# Mutating a minibinder against AhpD

The target is the alkyl hydroperoxide reductase AhpD from a Marinimicrobia bacterium.

Target sequence: MTINELKNSIPGFAKDIKLNFSSLIINSDYDEELVYGCAYASSLALGDEKIINVFENECNTRFESEFIESVKSTVTIMTLNNVWYKYRDSMPHTEMKMAPQKMRVNVMANHAGLDKILFESISLCVSAINGCTFCVKAHSDLLLDNGETKEYIYNIGRIASVMAALSKIYSIQ

Starting binder sequence: GRFSEEDKEIFREMLKVLSPEDRKITTAVFNAYENGDESVSSGEVLDLKHSMDAMAEERRKANQ

Co-folded model of the target and the binder:
């Protein structure tokens, strides 16, 4: 299934999602690596096989084969971090909220083989989907510190939002 | 430096509740990030910032 076939299959009750998918993904003014990297990462984080297959194929057509492995690595390590920091935030005592991670996150040292800004952008997107409030703040701050605009950051959140809504459509049809 | 005076106060309060081993590890990451040391990983920085956020939140609650 192509991305345009996916868009055209969106039912009438979800017309707003179809319009947002078109504007934020298909007709985005942002770099293709950002848009398709975030959309593919979102599909992986949501675990939606149909949407994963569409966006994996789009990434294969557009980018080097290493890109797919890098996005998978980013999603995997961010999911580990997203669960850990949400868990730590729930601890009853302040010192427990500072418990050492004691898990290997070596992928982060070289940004999963991605450009640093792209890695942080995809990490922000995944963290939004997984609902890690701290992680969203931390990755947003890092992007700002590296010179990205607030609008660049908002666009990532909008991509995550439309991808989650799209996955929901598949679930309730 | 990358840390404000408020950040340094938070860090000092953090050290009071950490074990001696954790103080050494956390101080090394704090100093490396403050000094722009490229050997500190994004994961170590993320973990430090989370701990500092937890301490900052506790200070805010204590001052209410």
């Amino acid at each position: 299934m192509t991305i345009n076939e996916l868009k055209n299959s969106i039912p009438g009750f979800a017309k707003d999602i179809k319009l947002n998918f078109s504007s934020l993904i298909i007709n985005s003014d942002y770099d293709e690596e950002l848009v398709y990297g975030c959309a593919y990462a979102s599909s992986l984080a949501l675990g939606d096989e149909k949407i994963i297959n569409v966006f994996e194929n789009e990434c294969n057509t557009r980018f080097e084969s290493e890109f797919i492995e890098s996005v998978k690595s980013t999603v995997t390590i961010m999911t580990l971090n997203n669960v850990w920091y949400k868990y730590r935030d729930s601890m009853p005592h302040t010192e427990m909220k500072m418990a050492p991670q004691k898990m290997r996150v070596n992928v982060m040292a070289n940004h999963a083989g991605l450009d640093k800004i792209l890695f942080e952008s995809i990490s922000l997107c995944v963290s939004a989907i997984n609902g890690c409030t701290f992680c969203v703040k931390a990755h947003s701050d890092l992007l700002l510190d590296n010179g990205e605009t607030k609008e660049y950051i908002y666009n990532i959140g909008r991509i995550a939002s439309v991808m989650a809504a799209l996955s929901k459509i598949y679930s309730i049809q | 430096g990358r840390f404000s005076e408020e950040d340094k106060e938070i860090f000092r309060e953090m050290l009071k509740v950490l074990s001696p081993e954790d103080r050494k590890i956390t101080t090394a990451v704090f100093n490396a990030y403050e000094n722009g040391d490229e050997s500190v990983s994004s994961g170590e920085v993320l973990d430090l910032k989370h701990s500092m956020d937890a301490m900052a939140e506790e200070r805010r609650k204590a001052n209410q």

All structures and binding changes here are computational predictions, not experimental observations.

## Mutant 1

Problem: V17, in the binder's first helix, rests against target M98. What does V17F do?

Solution: The mutation is predicted to be tolerated, with no gain. F17 touches the same methionine, and its larger ring finds no new partner. The starting design remains the parent.

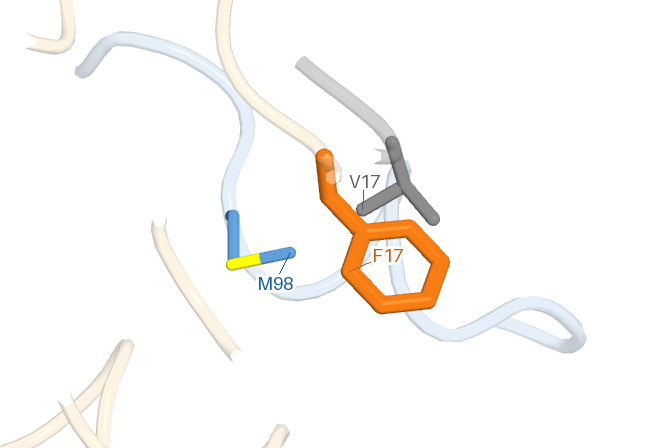
Binder mutation V17F beside target M98, with the old side chain gray, the new one orange and target residues blue. Each close-up shows one of several predicted models, with close polar atoms joined by dashes; the discussion ignores those that don't recur across predictions.

## Mutant 2

Problem: E58, in the binder's third helix, touches target T94 and hydrogen-bonds to it. How does the charge reversal E58R fare?

Solution: Computed binding is essentially unchanged, so the parent stays. R58 still touches T94 but loses the hydrogen bond, while binder K61 no longer sits near the like-charged target K97. These effects may cancel.

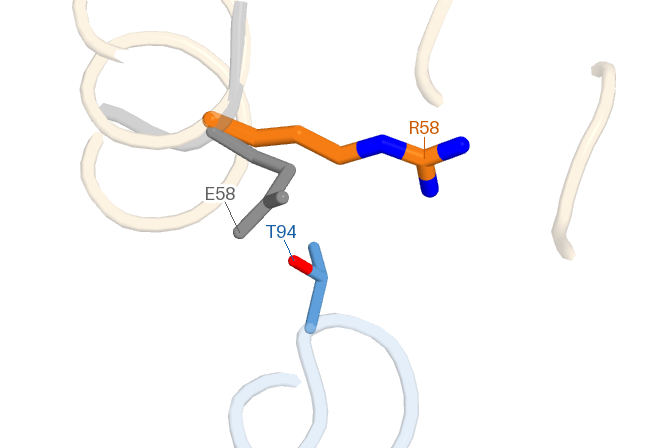
E58R with target T94.

## Mutant 3

Problem: Binder D22, in the second helix, grazes target P100, and binder M55 grazes target T94 and M98. What follows from D22G with M55D?

Solution: The mutant ranks worse and is dropped. It cannot be placed reliably on the target, so its contacts are unknown. Glycine may loosen the helix, and aspartate may be a poor neighbor for M98, but neither effect is isolated.

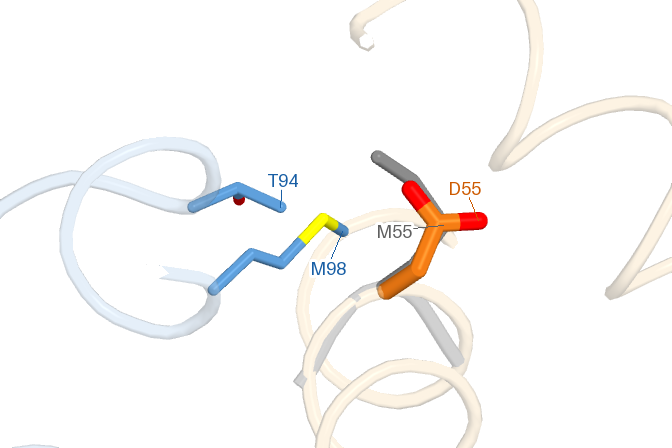
M55D with target T94 and M98.

## Mutant 4

Problem: Binder V17 contacts target M98, and binder S42 contacts target M108. What happens with V17A and S42A together?

Solution: The pair ranks about level with the parent, which is retained. The mutant's position on the target is uncertain, however, so this is weak evidence that either side chain is dispensable.

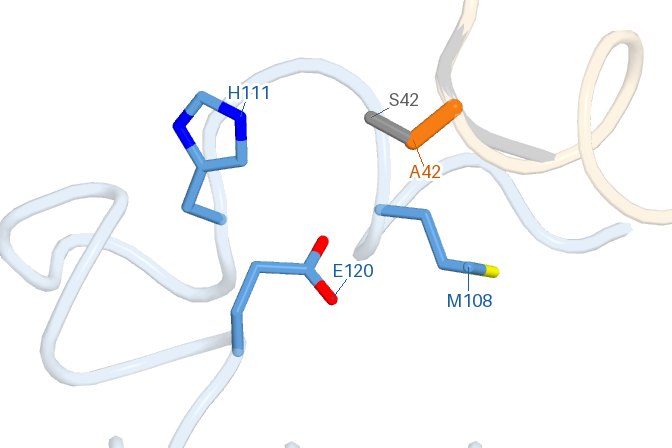
S42A with target M108, H111 and E120.

## Mutant 5

Problem: Binder A54, in the third helix, lies against target K97. How does A54F compare?

Solution: Computed binding holds steady, and the mutation is not kept. F54 reaches target T94, K97 and M98, and binder I25 meets target P100, but binder E58 loses its hold on T94. The ring seems to trade one interaction for another.

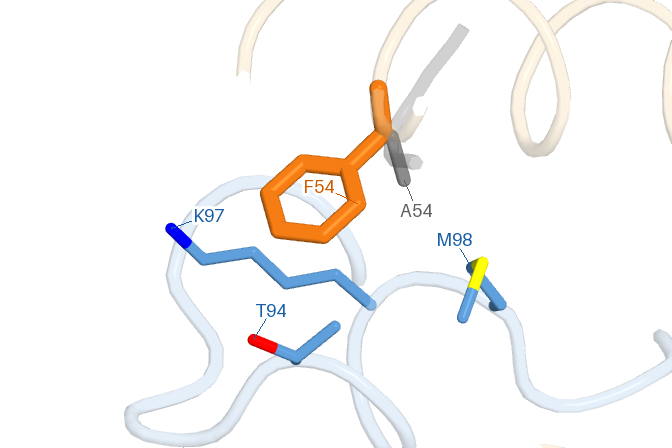
A54F with target T94, K97 and M98.

## Mutant 6

Problem: Binder L46, in the third helix, sits against target Y85 and F134. What is the effect of L46F?

Solution: The mutant is expected to be a stronger binder and becomes the parent. F46 keeps both aromatic partners and adds target M108, A138 and H139. Elsewhere, binder I25 gains target P100, and binder V17 shifts from target M98 to E95. The ring probably fills a largely nonpolar hollow that leucine leaves partly empty.

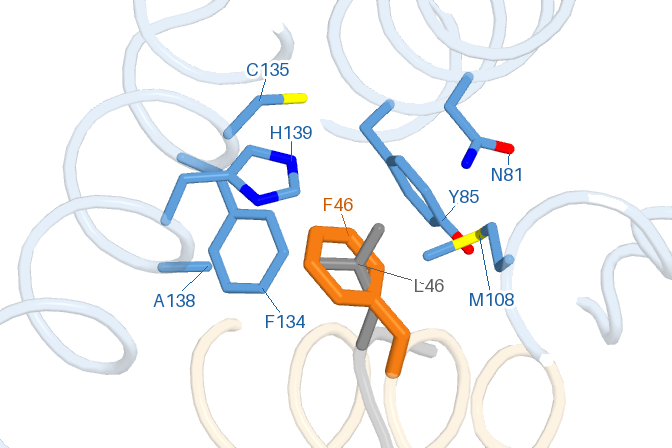
L46F with target Y85, M108, F134, A138 and H139.

## Mutant 7

Problem: Binder V17 touches target E95. Binder H50 lies against target Y85, R88 and F134, hydrogen-bonding to R88 and D89. Binder E58 hydrogen-bonds to target T94 and forms a salt bridge with K97. What do V17T, H50N and E58Y do together?

Solution: Computed binding goes down, and the mutant is discarded. T17 touches E95 and M98. N50 keeps Y85, F134 and a backbone hydrogen bond to R88, but loses D89. Y58 merely touches T94. Binder L18, E21 and I25 also lose contacts, and new hydrogen bonds from binder Y33 and S42 apparently do not compensate. No single mutation can be blamed.

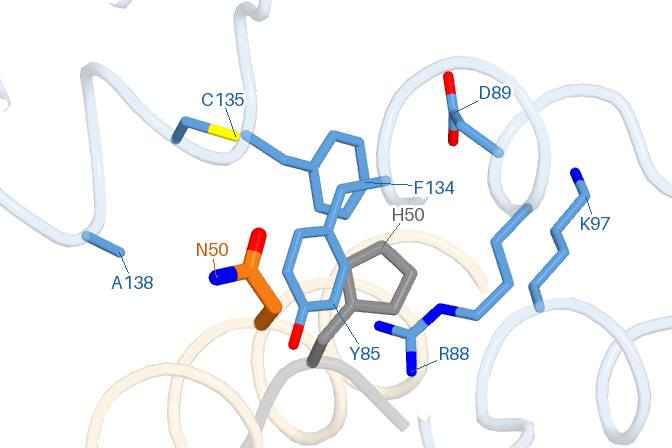
H50N with target Y85, R88, D89 and F134.

## Mutant 8

Problem: Binder S51 hydrogen-bonds to target R88 and touches M98, while binder A54 now only brushes target K97 and M98. How does S51A with A54S rank?

Solution: It ranks better, and both mutations are carried forward. A51 keeps M98 but gives up the hydrogen bond, and S54 only skims target D89, K97 and M98. The contacts do not explain the gain. Alanine may suit the helix and the adjacent methionine, but the credit belongs to the pair.

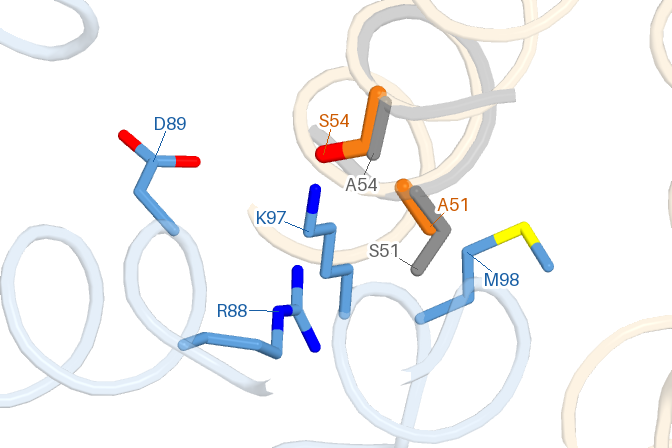
S51A and A54S with target R88, D89, K97 and M98.

## Mutant 9

Problem: Binder D47, in the third helix, forms a salt bridge with target R88 and hydrogen bonds with Y85 and the backbone of Q101. What does D47W do?

Solution: The mutation is predicted to be severely damaging and is rejected. No dependable bound structure emerges. Tryptophan cannot reproduce the carboxylate's charge or hydrogen bonding, and is probably too bulky for this polar site.

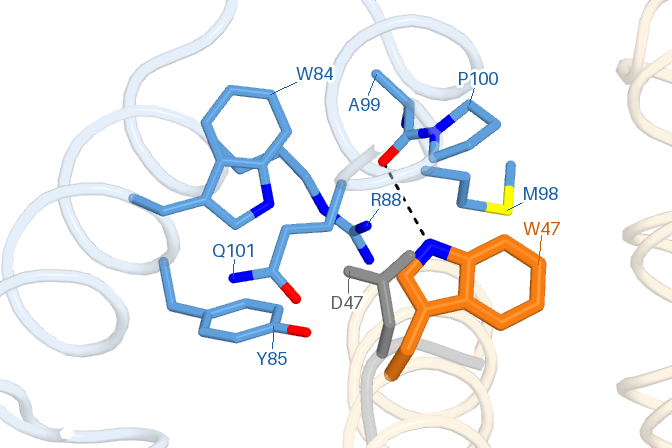
D47W with target Y85, R88 and Q101.

## Mutant 10

Problem: Binder L18, in a loop, contacts target M98, and binder E58 bonds with target T94 and K97. What comes of L18Q with E58F?

Solution: A weaker binder is expected, so the parent stands. Q18 hardly reaches target E95 or M98, and F58 touches T94 without the hydrogen bond or the K97 salt bridge. Binder V17 also loses E95. Lost nonpolar contact, lost charge pairing or both could be responsible.

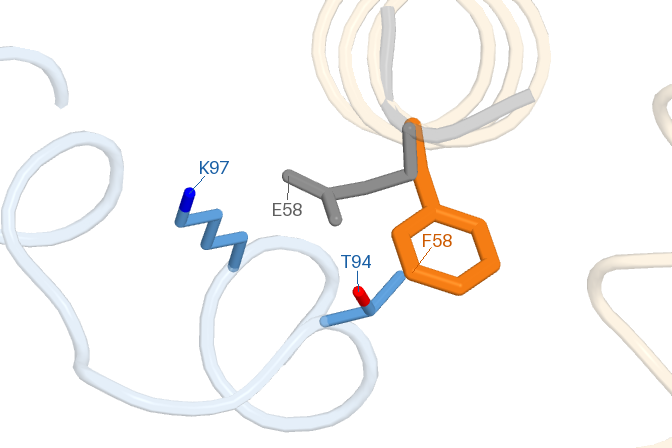
E58F with target T94 and K97.

## Mutant 11

Problem: Binder D22 touches target P100, binder F46 occupies the hollow by target Y85 and M108, and binder H50 hydrogen-bonds to target R88 and D89. What is predicted for D22V, F46H and H50E?

Solution: Computed binding falls sharply, and the mutations are left behind. The binding arrangement is too uncertain to read. Plausibly, histidine is too polar for the hollow and glutamate is unwelcome near F134 and D89, though D22V may also contribute.

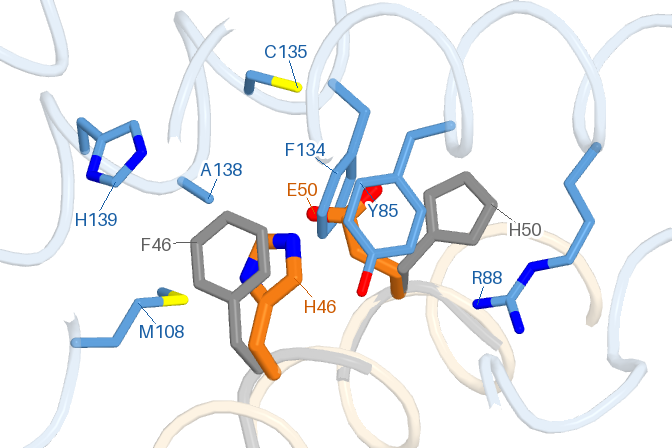
F46H and H50E, laid onto the parent's pose, with target Y85, R88, M108 and F134.

## Mutant 12

Problem: Besides its hydrogen bonds to target R88 and D89, binder H50 touches Y85 and F134. How does H50I fare?

Solution: The mutation is predicted to be advantageous and joins the parent. I50 forgoes those hydrogen bonds and nestles against target Y85, F134 and A138. Binder D53 gains a salt bridge with target K137, though it also nears the acidic D141. A few contacts disappear, including binder F46's with F134 and binder E58's hydrogen bond to T94. Nonpolar fit appears to matter more at position 50 than hydrogen bonding.

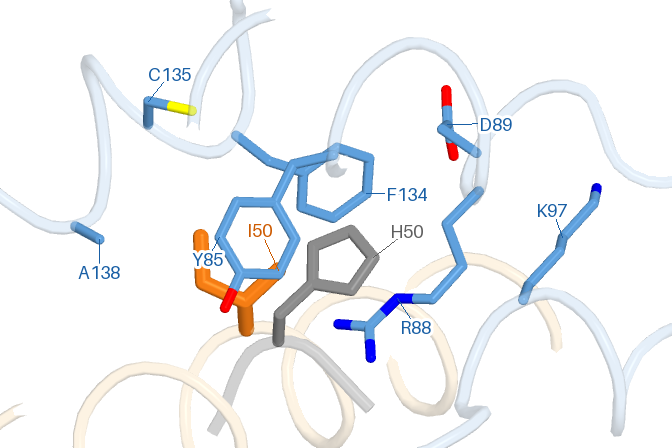
H50I with target Y85, R88, D89, F134 and A138.

## Mutant 13

Problem: Binder K61, late in the third helix, sits near target K97, another positive charge. What does K61R change?

Solution: The ranking hardly moves, and the parent is kept. Binder E58 regains its hydrogen bond to target T94, but R61 is still close to K97, so any repulsion presumably remains.

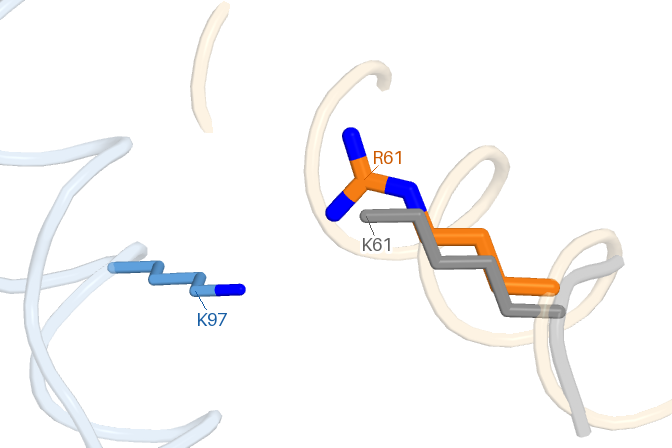
K61R with target K97.

## Mutant 14

Problem: Binder F46 now contacts target Y85, M108, A138, H139 and L142. What is the effect of F46S?

Solution: The mutant is expected to be a much weaker binder and is set aside. S46 makes only glancing contact with M108. Hydrogen bonds gained by binder S42 and E58 evidently cannot make up for the emptied hollow, which supports the need for a large nonpolar side chain here.

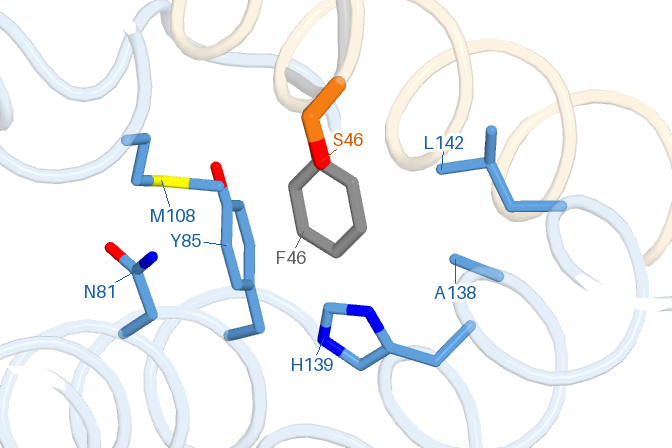
F46S with target Y85, M108, A138, H139 and L142.

## Mutant 15

Problem: Binder V17 rests against target E95. What does V17A do alone?

Solution: Computed binding goes down, so valine stays. A17 scarcely reaches target T94 and E95, suggesting that some bulk is useful at this position. The same mutation looks neutral in mutant 4, but there it accompanies S42A, in a different parent and with an uncertain structure.

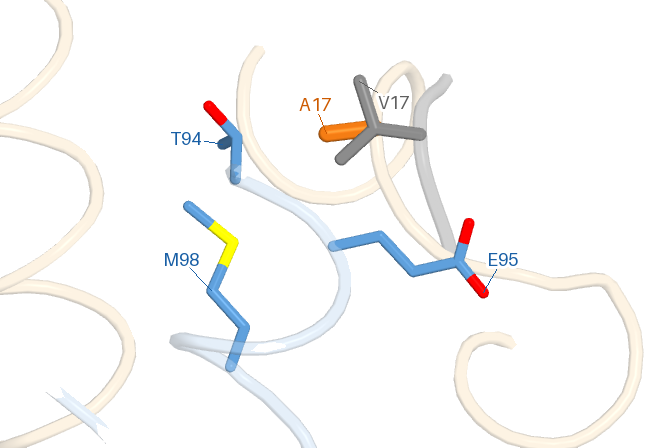
V17A with target T94, E95 and M98.

## Mutant 16

Problem: Binder L15 and A56 have no lasting contact with the target, and binder K61 lies near target K97. How do L15E, A56K and K61R perform together?

Solution: This mutant ranks better and replaces the parent. E15 and K56 make no consistent target contact. R61 remains near K97 but forms a salt bridge with target D89, and binder E58 recovers its hydrogen bond to T94. Since K61R alone is neutral, the gain seems to need one or both of the other mutations, perhaps through effects on the binder's helices or overall charge.

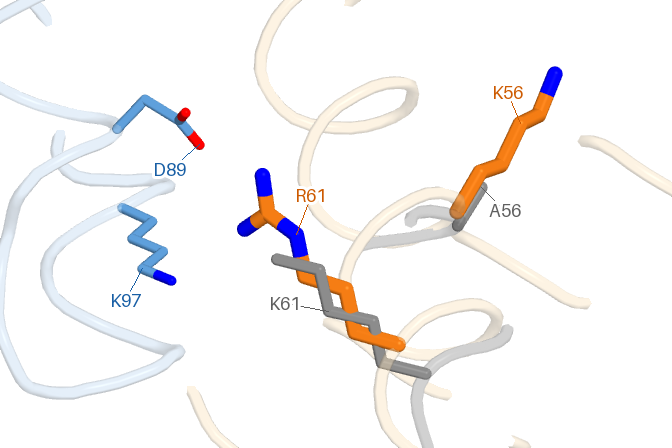
K61R and A56K with target D89 and K97.

## Mutant 17

Problem: Binder D53, in the third helix, touches target F134 and forms a salt bridge with K137, but lies near the like-charged D141. What does D53F do?

Solution: The mutant ranks far worse and is not adopted. F53 touches F134 and K137, but the salt bridge is gone. Binder S42 and S54 lose target A109 and F134, respectively, while binder K49 gains L142. Pairing with K137 probably outweighs any repulsion from D141.

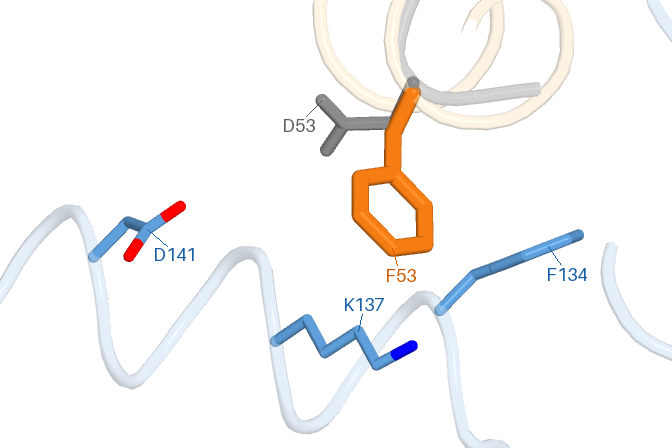
D53F with target F134, K137 and D141.

## Mutant 18

Problem: Binder M14, in the first helix, leans on target M98. How does M14E compare?

Solution: The change is predicted to be damaging, and methionine is retained. E14 still touches M98, but a charge is probably a poor match for that nonpolar side chain. Binder E58 loses target T94 and binder R61 loses its D89 salt bridge, although binder V17, L18 and D22 gain contacts.

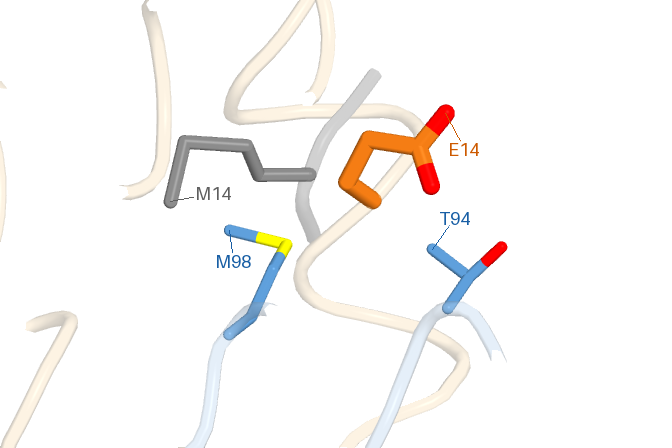
M14E with target T94 and M98.

## Mutant 19

Problem: Binder I50 fits against target Y85, F134 and A138. What happens with I50V?

Solution: Valine is predicted to be tolerated but brings no gain, so isoleucine stays. V50 loses A138 and keeps Y85 and F134, suggesting that the aromatic partners matter most.

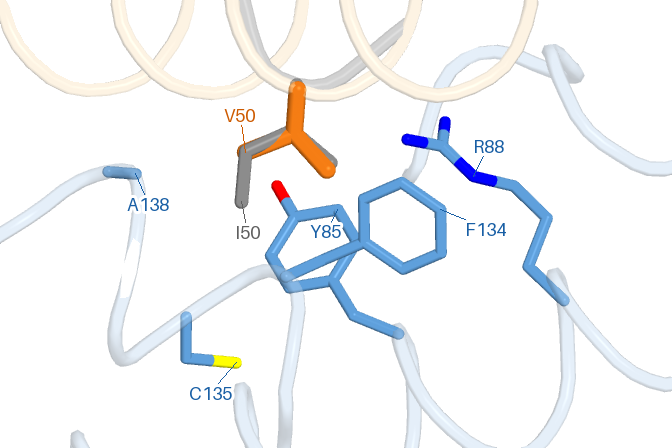
I50V with target Y85, F134 and A138.

## The resulting design

The best design is mutant 16, which carries L15E, L46F, H50I, S51A, A54S, A56K and K61R. It ranks far better than the starting binder, and its interface is predicted with confidence.

Final binder sequence: GRFSEEDKEIFREMEKVLSPEDRKITTAVFNAYENGDESVSSGEVFDLKIAMDSMKEERRRANQ

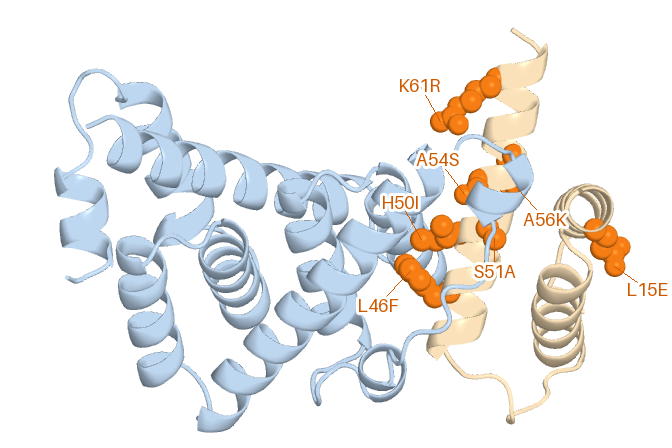
The whole final complex, with the target pale blue, the binder pale orange and side chains that differ from the start as orange spheres.

## What this target wants from a binder

The predictions favor an interface carried by the binder's third helix. Position 46 suits a large nonpolar ring, phenylalanine, among target Y85, M108, A138, H139 and L142. Position 50 suits a branched nonpolar residue, isoleucine or valine, against target Y85 and F134. Beside this core, aspartate is favored at 47, for target R88, Y85 and Q101, and at 53, for target K137.

Binder M14, L18, A51 and M55 give target M98 nonpolar surroundings, and binder position 17 appears to prefer at least valine's bulk. Binder E58 and R61 pair with target K97 and D89, although the evidence that each is needed is weaker.

The predictions argue against a small polar residue at 46, aromatic replacements for the aspartates at 47 and 53, and a negative charge at 14. Extra bulk at 17 or 54 brings no computed gain.